# Design review: a minibinder for a DUF91 domain-containing protein

The site on this DUF91 domain-containing protein, from the Bacteroidota/Chlorobiota group, posed a mixed chemical problem. It combined a strand offering backbone hydrogen bonds, hydrophobic side chains that needed covering, and a helical face bearing arginines. The starting 74-residue binder met these with its first two strands, a loop and a helix.

Target sequence: MIITEKVEEQKFEALEVQHYQSLLHRNFHRLFPKLKYFDEEEQIPKNGQYDTQTVGIMDILAVDEKGNFVVIEIKRQATDKTIGQILRYMGWTQEELCKDGQKVSGLIVAERKDIQLEFALKVIPTVKFMKLGLTITLNEQ

Starting binder: HPEDVEVKEYRVDINIRLGAEDLRYRFRVDVRTVNGVIVSIQPELVEQTVPPVDKEGMTQDVIDYARARLEAEQ

Predicted structure:
């Protein structure tokens, strides 16, 4: 096991992560036909991201057909710590953006989730999980 | 001879699954090297489940991926 091979594997993994968000963004409307990015009038310039300026940058802030907000967080591996992150963004969205009657939900989109997250989600019905399967491979012919 | 020119053919496959969606794209990628240095990467989309929303952007993603992958192997 050589240090050089481990560095190359991490380099490949980082490239896959960069392509996850690009590929998701390019297919957002097809993957989520009933959602649109918040700030649709300006046509979200950077893959649906939303900077709260105080509690961080959401991966995607979307609005459903009823006008309710959906906070979307994208991970390779989602854990129970992901709950803290998404709840922080949902709380900010509720306080700063919601008007009377608007609601906020969360969506964790990830390749994997651990057992701790699975149990946490059982008591937080406003947060859902969707499994993302994404691969990019290169093979010589 | 002064230059060692080689053209190799690769296949790049992309698969995206989310909920009920299963999107697949296959590119044929021709890579030209001169003395072991990549001088061009020419992808062509040859199979797809549905048309890509942004073909040019996806093609550039394939170029970037192939370059990084092949340069790391050398």
């Amino acid at each position: 096991m050589i240090i050089t091979e481990k560095v190359e594997e991490q380099k490949f993994e980082a490239l896959e992560v960069q392509h996850y968000q690009s590929l998701l963004h390019r297919n957002f409307h097809r993957l989520f036909p009933k959602l649109k990015y918040f700030d649709e009038e300006e046509q979200i310039p950077k893959n649906g991201q939303y900077d709260t300026q105080t509690v961080g940058i959401m991966d995607i802030l979307a609005v459903d057909e009823k006008g309710n907000f959906v906070v979307i967080e994208i991970k390779r591996q989602a854990t129970d710590k992901t709950i803290g992150q998404i709840l922080r963004y949902m709380g900010w969205t509720q306080e700063e953006l919601c008007k009377d009657g608007q609601k906020v939900s969360g969506l964790i989109v990830a390749e994997r989730k651990d057992i701790q997250l699975e149990f946490a989600l059982k008591v937080i019905p406003t947060v859902k999980f969707m499994k993302l399967g994404l691969t990019i491979t290169l093979n010589e012919q | 001879h002064p230059e060692d020119v080689e053209v190799k053919e690769y296949r790049v496959d992309i698969n995206i699954r989310l909920g009920a969606e299963d999107l697949r794209y296959r590119f044929r990628v021709d890579v030209r090297t001169v003395n072991g240095v990549i001088v061009s990467i020419q992808p062509e989309l040859v199979e797809q489940t549905v048309p890509p929303v942004d073909k040019e952007g996806m093609t550039q993603d394939v170029i970037d991926y192939a370059r990084a992958r092949l340069e790391a192997e050398q």

All structures were predicted and all binding outcomes computed from them, with nothing measured. Each variant was compared with the parent sequence, meaning the best design up to that point. Edits always refer to binder residues.

## The paired strand and its margins

With Leu18Phe and Ala66Lys, the first variant's predicted engagement with the target remained steady. Near the end of strand 1, Phe18 kept leucine's contacts with target Leu31, Phe32, Met130 and Leu132 and also reached Val109. In the helix, Lys66 gave up alanine's faint contact with target Leu138. The pose shifted, trading contacts elsewhere, and the larger ring brought no evident net benefit.

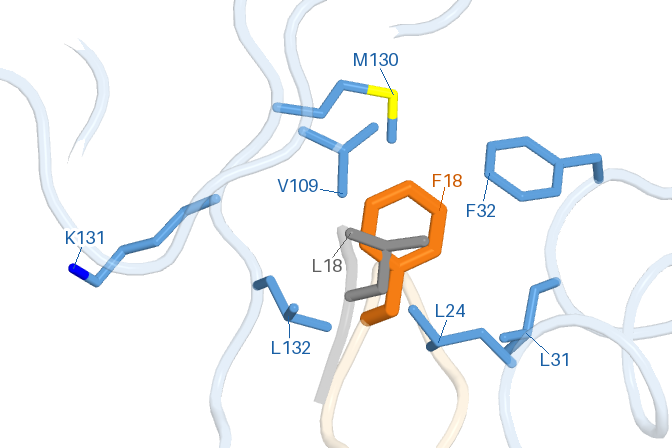
Leu18Phe near target Leu31, Phe32, Val109, Met130 and Leu132, with the old side chain gray, the new one orange and target residues blue. Only one of the repeated predictions is pictured each time, with dashes for its possible hydrogen bonds; the text counts only contacts that most of the models share.

The variant carrying Asp13Tyr and Arg69His was predicted to be about as effective a binder as the parent sequence. Tyr13 preserved the backbone hydrogen bond to target Thr137, which does not directly involve the side chain. In the helix, His69 still lay against target Phe12 but no longer reached Leu138, a loss that appeared tolerable.

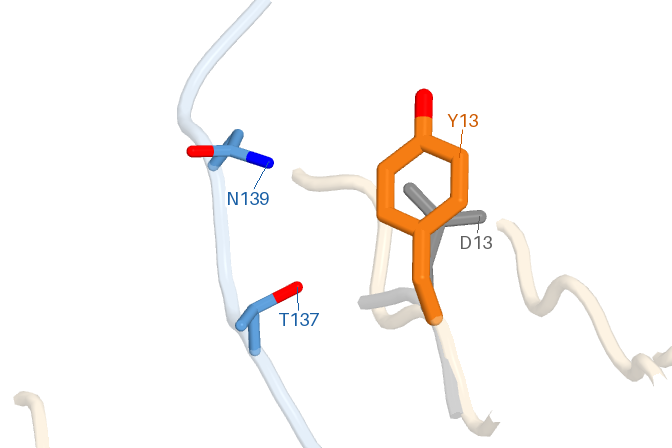
Asp13Tyr beside target Thr137 and Asn139.

With Glu9His and Arg11Val, computed binding came out about equal to that of the parent sequence. These strand 1 positions kept their backbone bonds to target Gln141 and Asn139, respectively. His9 stopped packing against Gln141, while Val11 continued to do so. Neither original charge seemed essential.

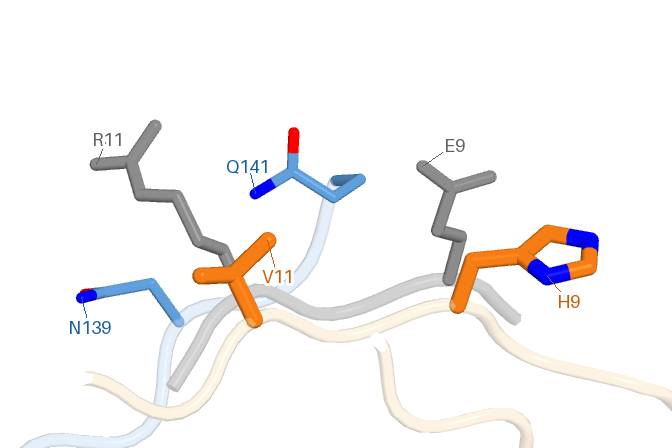
Glu9His and Arg11Val alongside target Asn139 and Gln141.

For Tyr10Lys with Leu23Gln, predicted engagement faded sharply. The strand 1 tyrosine had covered target Leu138, Asn139 and Glu140, whereas lysine offered only a salt bridge to Glu140. On strand 2, Gln23 hydrogen-bonded to target Arg30 but lost leucine's contact with Asn27. The strand pairing slipped, with binder Arg11 now facing target Gln141. The new polar bonds apparently could not replace the lost packing.

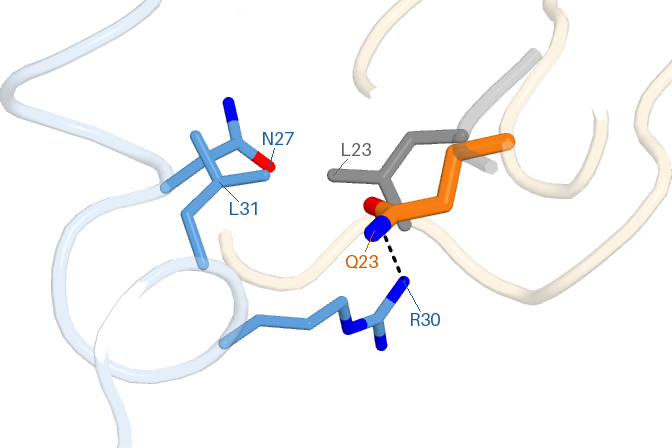
Leu23Gln near target Asn27, Arg30 and Leu31.

As a variant of the parent sequence, Asp13Val with Asn15Arg was a comparable binder in the prediction. Both positions retained their backbone bonds, to target Thr137 and Thr135 respectively. Some packing disappeared elsewhere, including that of the binder helix on target Phe12 and Leu15, with little apparent cost.

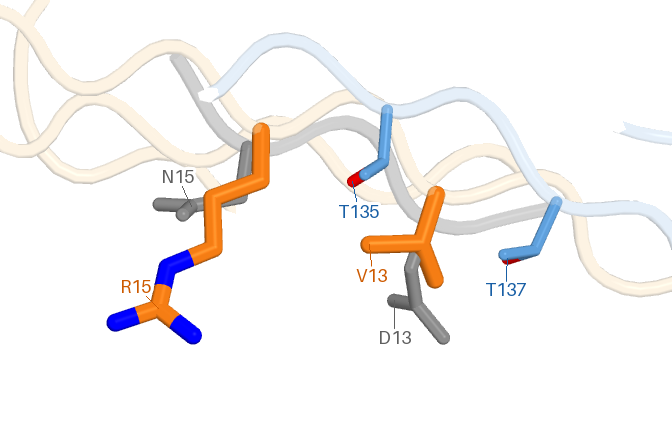
Asp13Val and Asn15Arg opposite target Thr137 and Thr135.

## Strand 1, the loop and the helix

With Asn15Arg and Val53Ile, predicted binding came out stronger, and this variant became the parent sequence. Arg15 made the same backbone bond to target Thr135 as asparagine had. In the loop, Val53 had only grazed target Arg26 and Arg30, while the longer isoleucine settled against Arg30. An arginine's aliphatic stem suits such packing, making this a plausible source of the gain, although neither edit was tested alone.

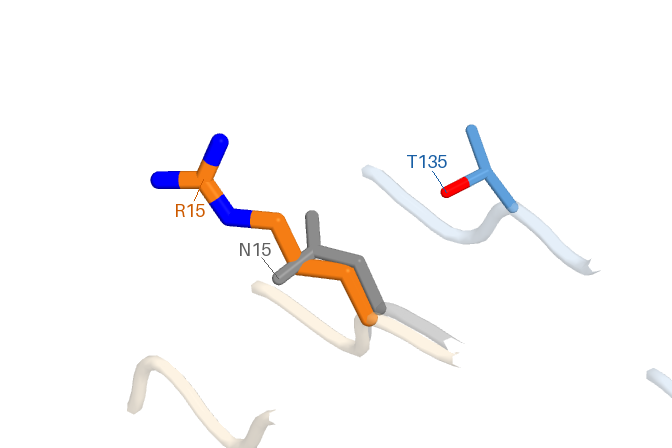
Asn15Arg beside target Thr135.

The Ile14Tyr and Leu70Val variant's modelled engagement fell steeply. On strand 1, Tyr14 contacted target Leu23 and Ile136 just as isoleucine had, while in the helix the shorter Val70 lost hold of target Leu138. A bulky ring with a hydroxyl may have fitted poorly between those aliphatic residues, but the contacts alone did not explain so large a drop.

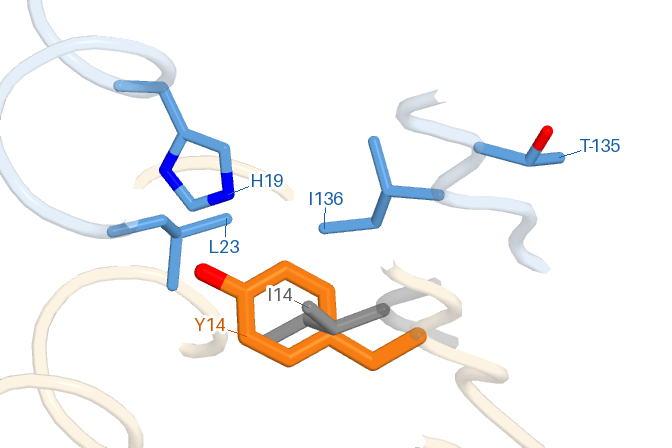
Ile14Tyr among target His19, Leu23, Thr135 and Ile136.

Asp13Pro with Leu70Arg gave a binder predicted to match the parent sequence. Pro13 kept a backbone bond to target Thr137, presumably through its carbonyl, since proline has no amide hydrogen. Arg70 only brushed target Leu138, and binder Val12 also lost that contact. Close packing by position 70 therefore looked dispensable, which turned suspicion toward Tyr14 in the preceding variant.

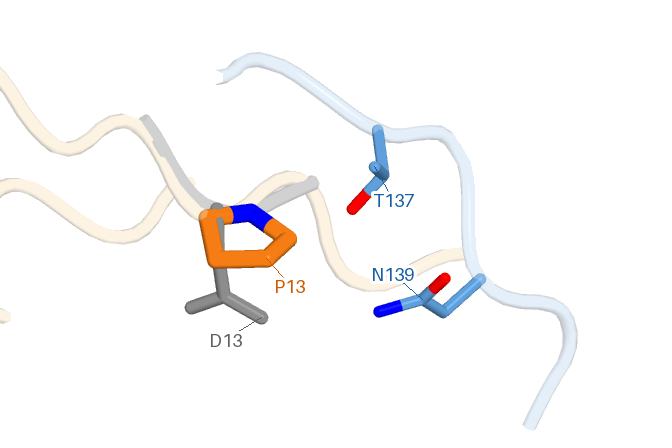
Asp13Pro next to target Thr137 and Asn139.

## The turn, the strands and their helical neighbors

With Gly19Tyr and Asp64Ser, computed binding came out far weaker. In the turn after strand 1, glycine had lightly touched target Met130, whereas Tyr19 formed a backbone bond with Lys131. In the helix, Ser64 lost a marginal contact with target His19. Binder Val12 also came away from target Ile136 and Leu138, suggesting that the new bond came at the expense of packing farther along the strand.

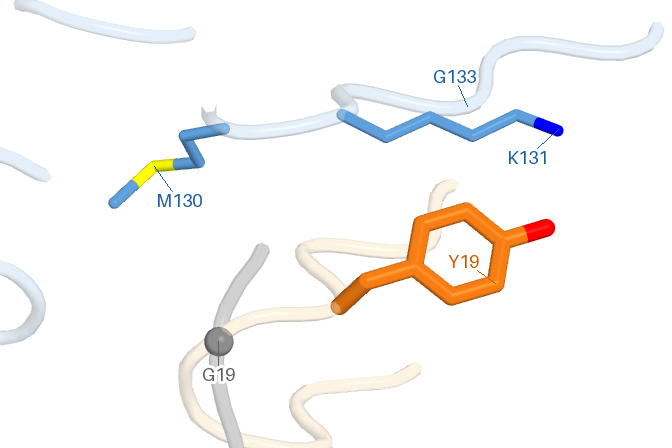
Gly19Tyr near target Met130, Lys131 and Gly133.

For Glu9Arg with Gly19Thr, engagement was predicted to fade. Arg9 retained both the backbone bond and the packing with target Gln141, and Thr19 merely skimmed Met130 and Lys131, so the contacts offered no clear cause. Both replacements of Gly19 accompanied losses, perhaps because the turn needed backbone angles that glycine adopts most easily.

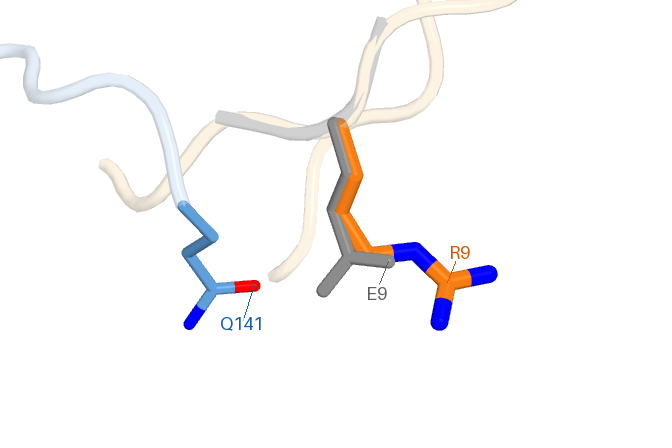
Glu9Arg beside target Gln141.

The variant with Arg17Phe and Arg69Gln was a weaker predicted binder than the parent sequence. On strand 1, Phe17 preserved the backbone bond and packing with target Gly133. Gln69 only grazed target Phe12, Leu15 and Leu138, where arginine had packed against Phe12 and Leu138. Since His69 had kept Phe12 and been tolerated, loosening that contact may have mattered, though Phe17 could also have contributed.

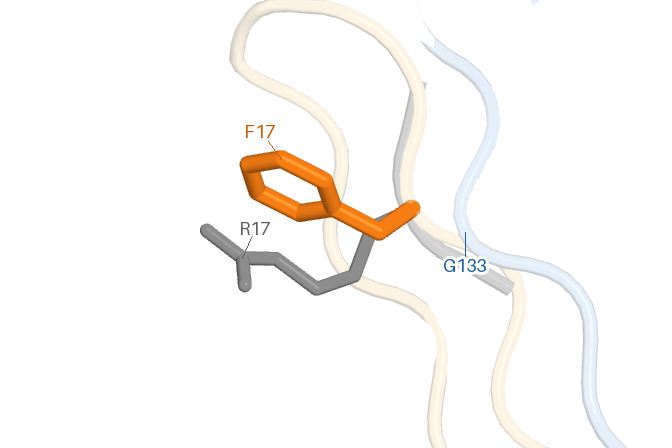
Arg17Phe against target Gly133.

With Arg17Lys and Asp61Leu, modelled binding came out roughly level with the parent sequence. Lys17 reproduced arginine's contacts with target Gly133. In the helix, Asp61 had hydrogen-bonded to target Ser22 and formed a salt bridge with Arg26, whereas leucine packed against His19, Ser22 and Leu23. Nonpolar contact apparently compensated for the polar bonds at this mixed patch.

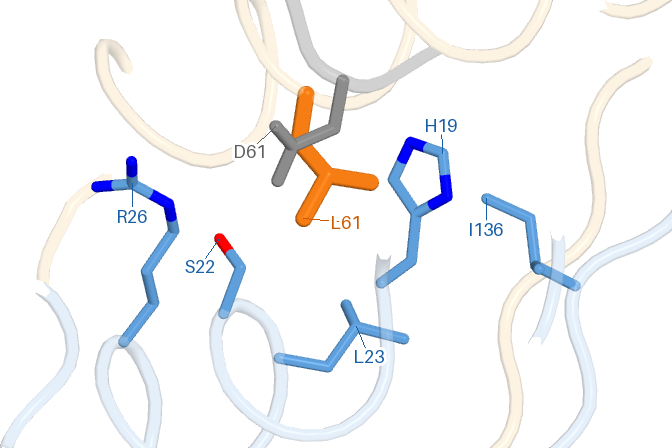
Asp61Leu among target His19, Ser22, Leu23, Arg26 and Ile136.

The Ile16Val and Asp54Asn variant's engagement declined in the prediction. The shorter Val16 on strand 1 kept target Leu31 and Leu134 but no longer reached target Leu23. In the loop, neutral Asn54 gave up aspartate's salt bridge to target Arg26. Each conservative edit removed an interaction, and either could have accounted for the decline.

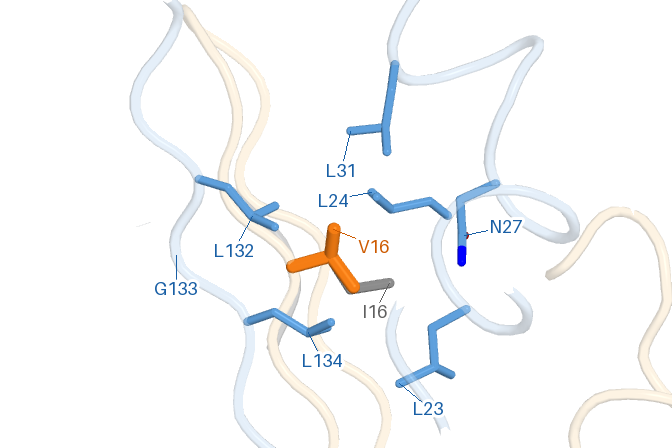
Ile16Val near target Leu23, Leu31 and Leu134.

Asp13Thr with Glu21Pro made a much weaker predicted binder. Thr13 kept the backbone bond to target Thr137, but Pro21, on strand 2, lost glutamate's packing against target Leu31. Given the earlier tolerance at position 13, the proline was the likelier cause, possibly because it also distorted the strand beside the turn.

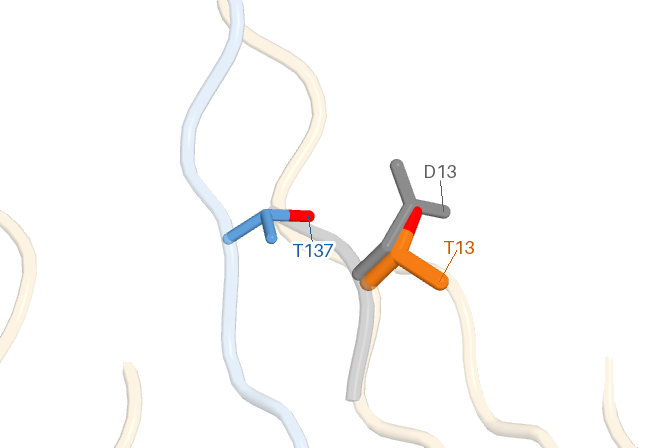
Asp13Thr opposite target Thr137.

With Tyr10Glu and Tyr25Phe, computed binding came out far weaker, and the complex could not be modelled with confidence. Tyr10 had rested on target Leu138, Asn139 and Glu140, while Tyr25 on strand 2 had lightly touched Asn27 and Arg30. Exchanging a broad ring for a negative charge near Glu140 was plausibly harmful, but the uncertain pose left this unconfirmed.

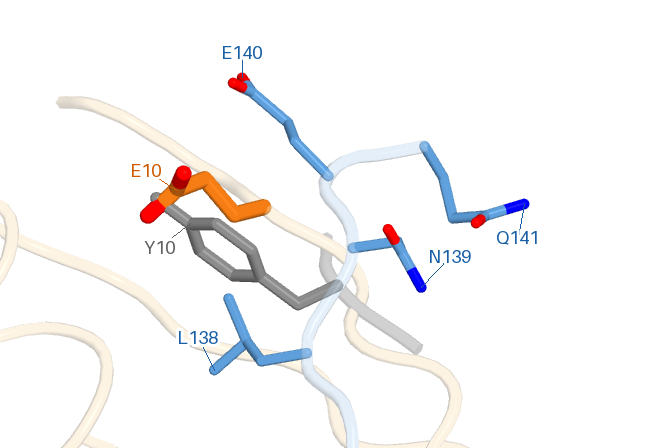
Tyr10Glu near target Leu138, Asn139, Glu140 and Gln141, with the variant laid onto the parent sequence's pose.

## The face toward the target's helices

For Leu23Lys with Gly57Glu, predicted engagement dropped sharply. Binder Leu23 had packed on target Asn27, Arg30 and Leu31, and Gly57, in the helix, had made a backbone hydrogen bond to Arg26. Neither replacement held a stable contact, and strand 1 lost hydrophobic packing too. Lysine may have been repelled by Arg30, while glutamate may have crowded the close approach that glycine allowed.

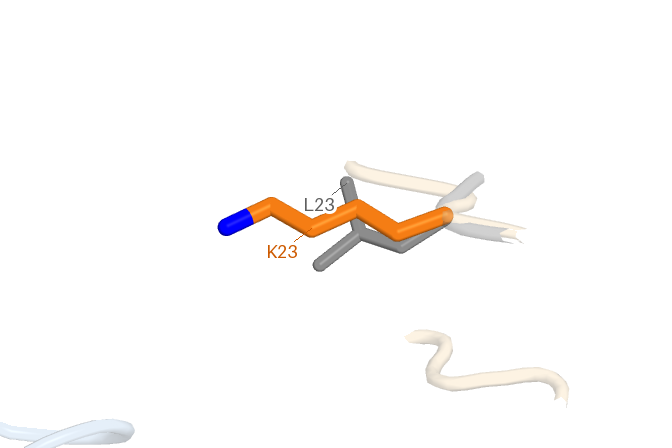
Leu23Lys, with the parent binder laid onto the variant's pose and no target residues drawn.

The variant with Pro51Glu and Ala68Glu was a stronger predicted binder and became the parent sequence. In the loop, Glu51 kept proline's backbone bond to target Arg30. In the helix, Ala68 had made only slight contact with target Leu15, whereas glutamate hydrogen-bonded to His19. That bond, and added negative charge near a basic surface, may both have helped, but the edits' contributions could not be separated.

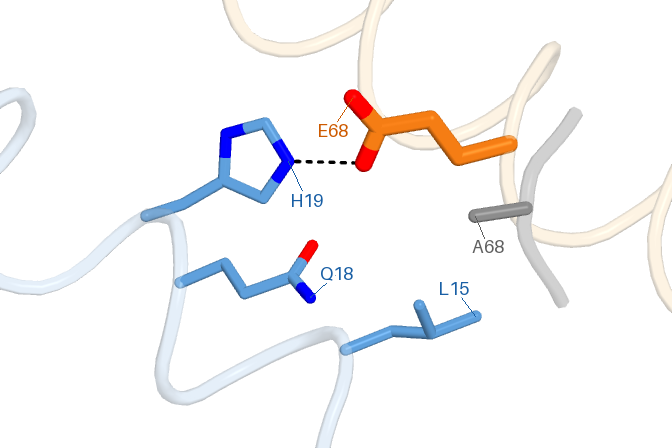
Ala68Glu near target Leu15, Gln18 and His19.

With Arg15Glu and Gly57Glu, modelled binding came out far weaker than for the parent sequence. Glu15 kept the backbone bond to target Thr135, and Glu57 replaced glycine's backbone bond to target Arg26 with packing and a salt bridge. However, binder Val12 lost target Ile136 and Leu138, and binder Arg17 sat near the like-charged target Lys131. Both Gly57Glu variants fared badly, suggesting that space mattered more there than charge, although the charge reversal at position 15 may have contributed.

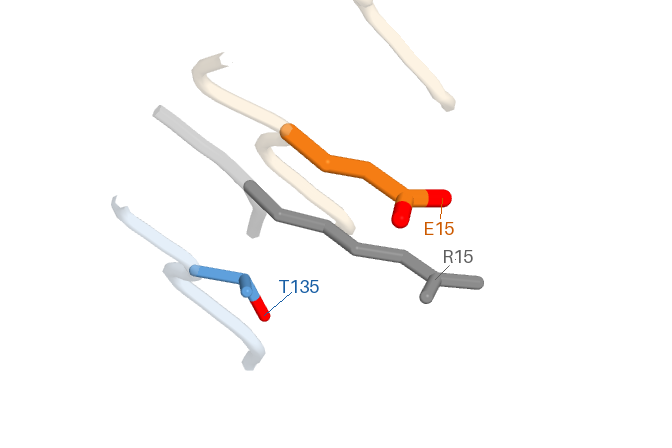
Arg15Glu beside target Thr135.

## The assembled complex

The best design overall carried Asn15Arg, Val53Ile, Pro51Glu and Ala68Glu. It was predicted to bind far better than the starting design, with a confidently modelled interface.

Final binder: HPEDVEVKEYRVDIRIRLGAEDLRYRFRVDVRTVNGVIVSIQPELVEQTVEPIDKEGMTQDVIDYARERLEAEQ

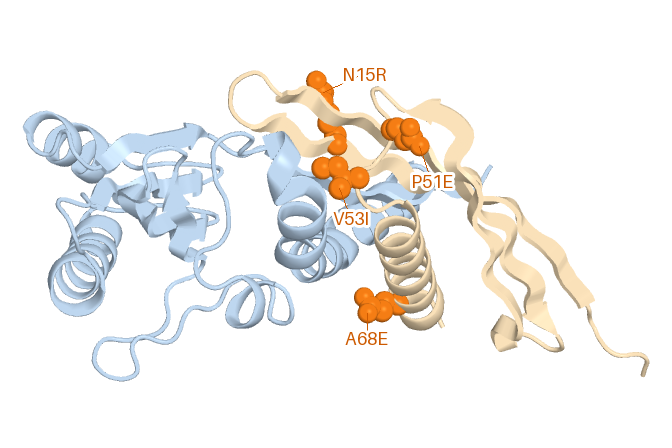
The whole final complex, with the target pale blue, the binder pale orange and side chains that differ from the start shown as orange spheres.

## What this target wants

The predictions favored a binder strand paired in register with target Gly133 through Gln141, using the backbones of binder positions 9, 11, 13, 15 and 17. These generally tolerated side-chain changes, especially position 13. The intervening binder residues supplied the packing: an aromatic Tyr10 over target Leu138, aliphatic Val12, Ile14 and Ile16 against target Leu138, Ile136, Leu23 and Leu31, and leucine or phenylalanine at position 18.

Around target Arg26 and Arg30, the favored binder combined nonpolar Leu23 and Ile53 with acidic Asp54 and Glu51, and left Gly57 small. On the binder helix, position 61 accepted aspartate or leucine, and Glu68 provided a partner for target His19. Tyr65, never varied, spanned the target's helix and strand, while arginine or histidine at position 69 covered target Phe12.

The predictions argued against charged residues at binder position 10, polar ones at 23, tyrosine at 14, proline at 21, and the tested replacements of Gly19 and Gly57. Shortening Ile16 while neutralizing Asp54 was also unfavorable. Because edits came in pairs, each preference remains an inference. Overall, the models favored adding contacts at the margins while preserving the strand register and its hydrophobic packing.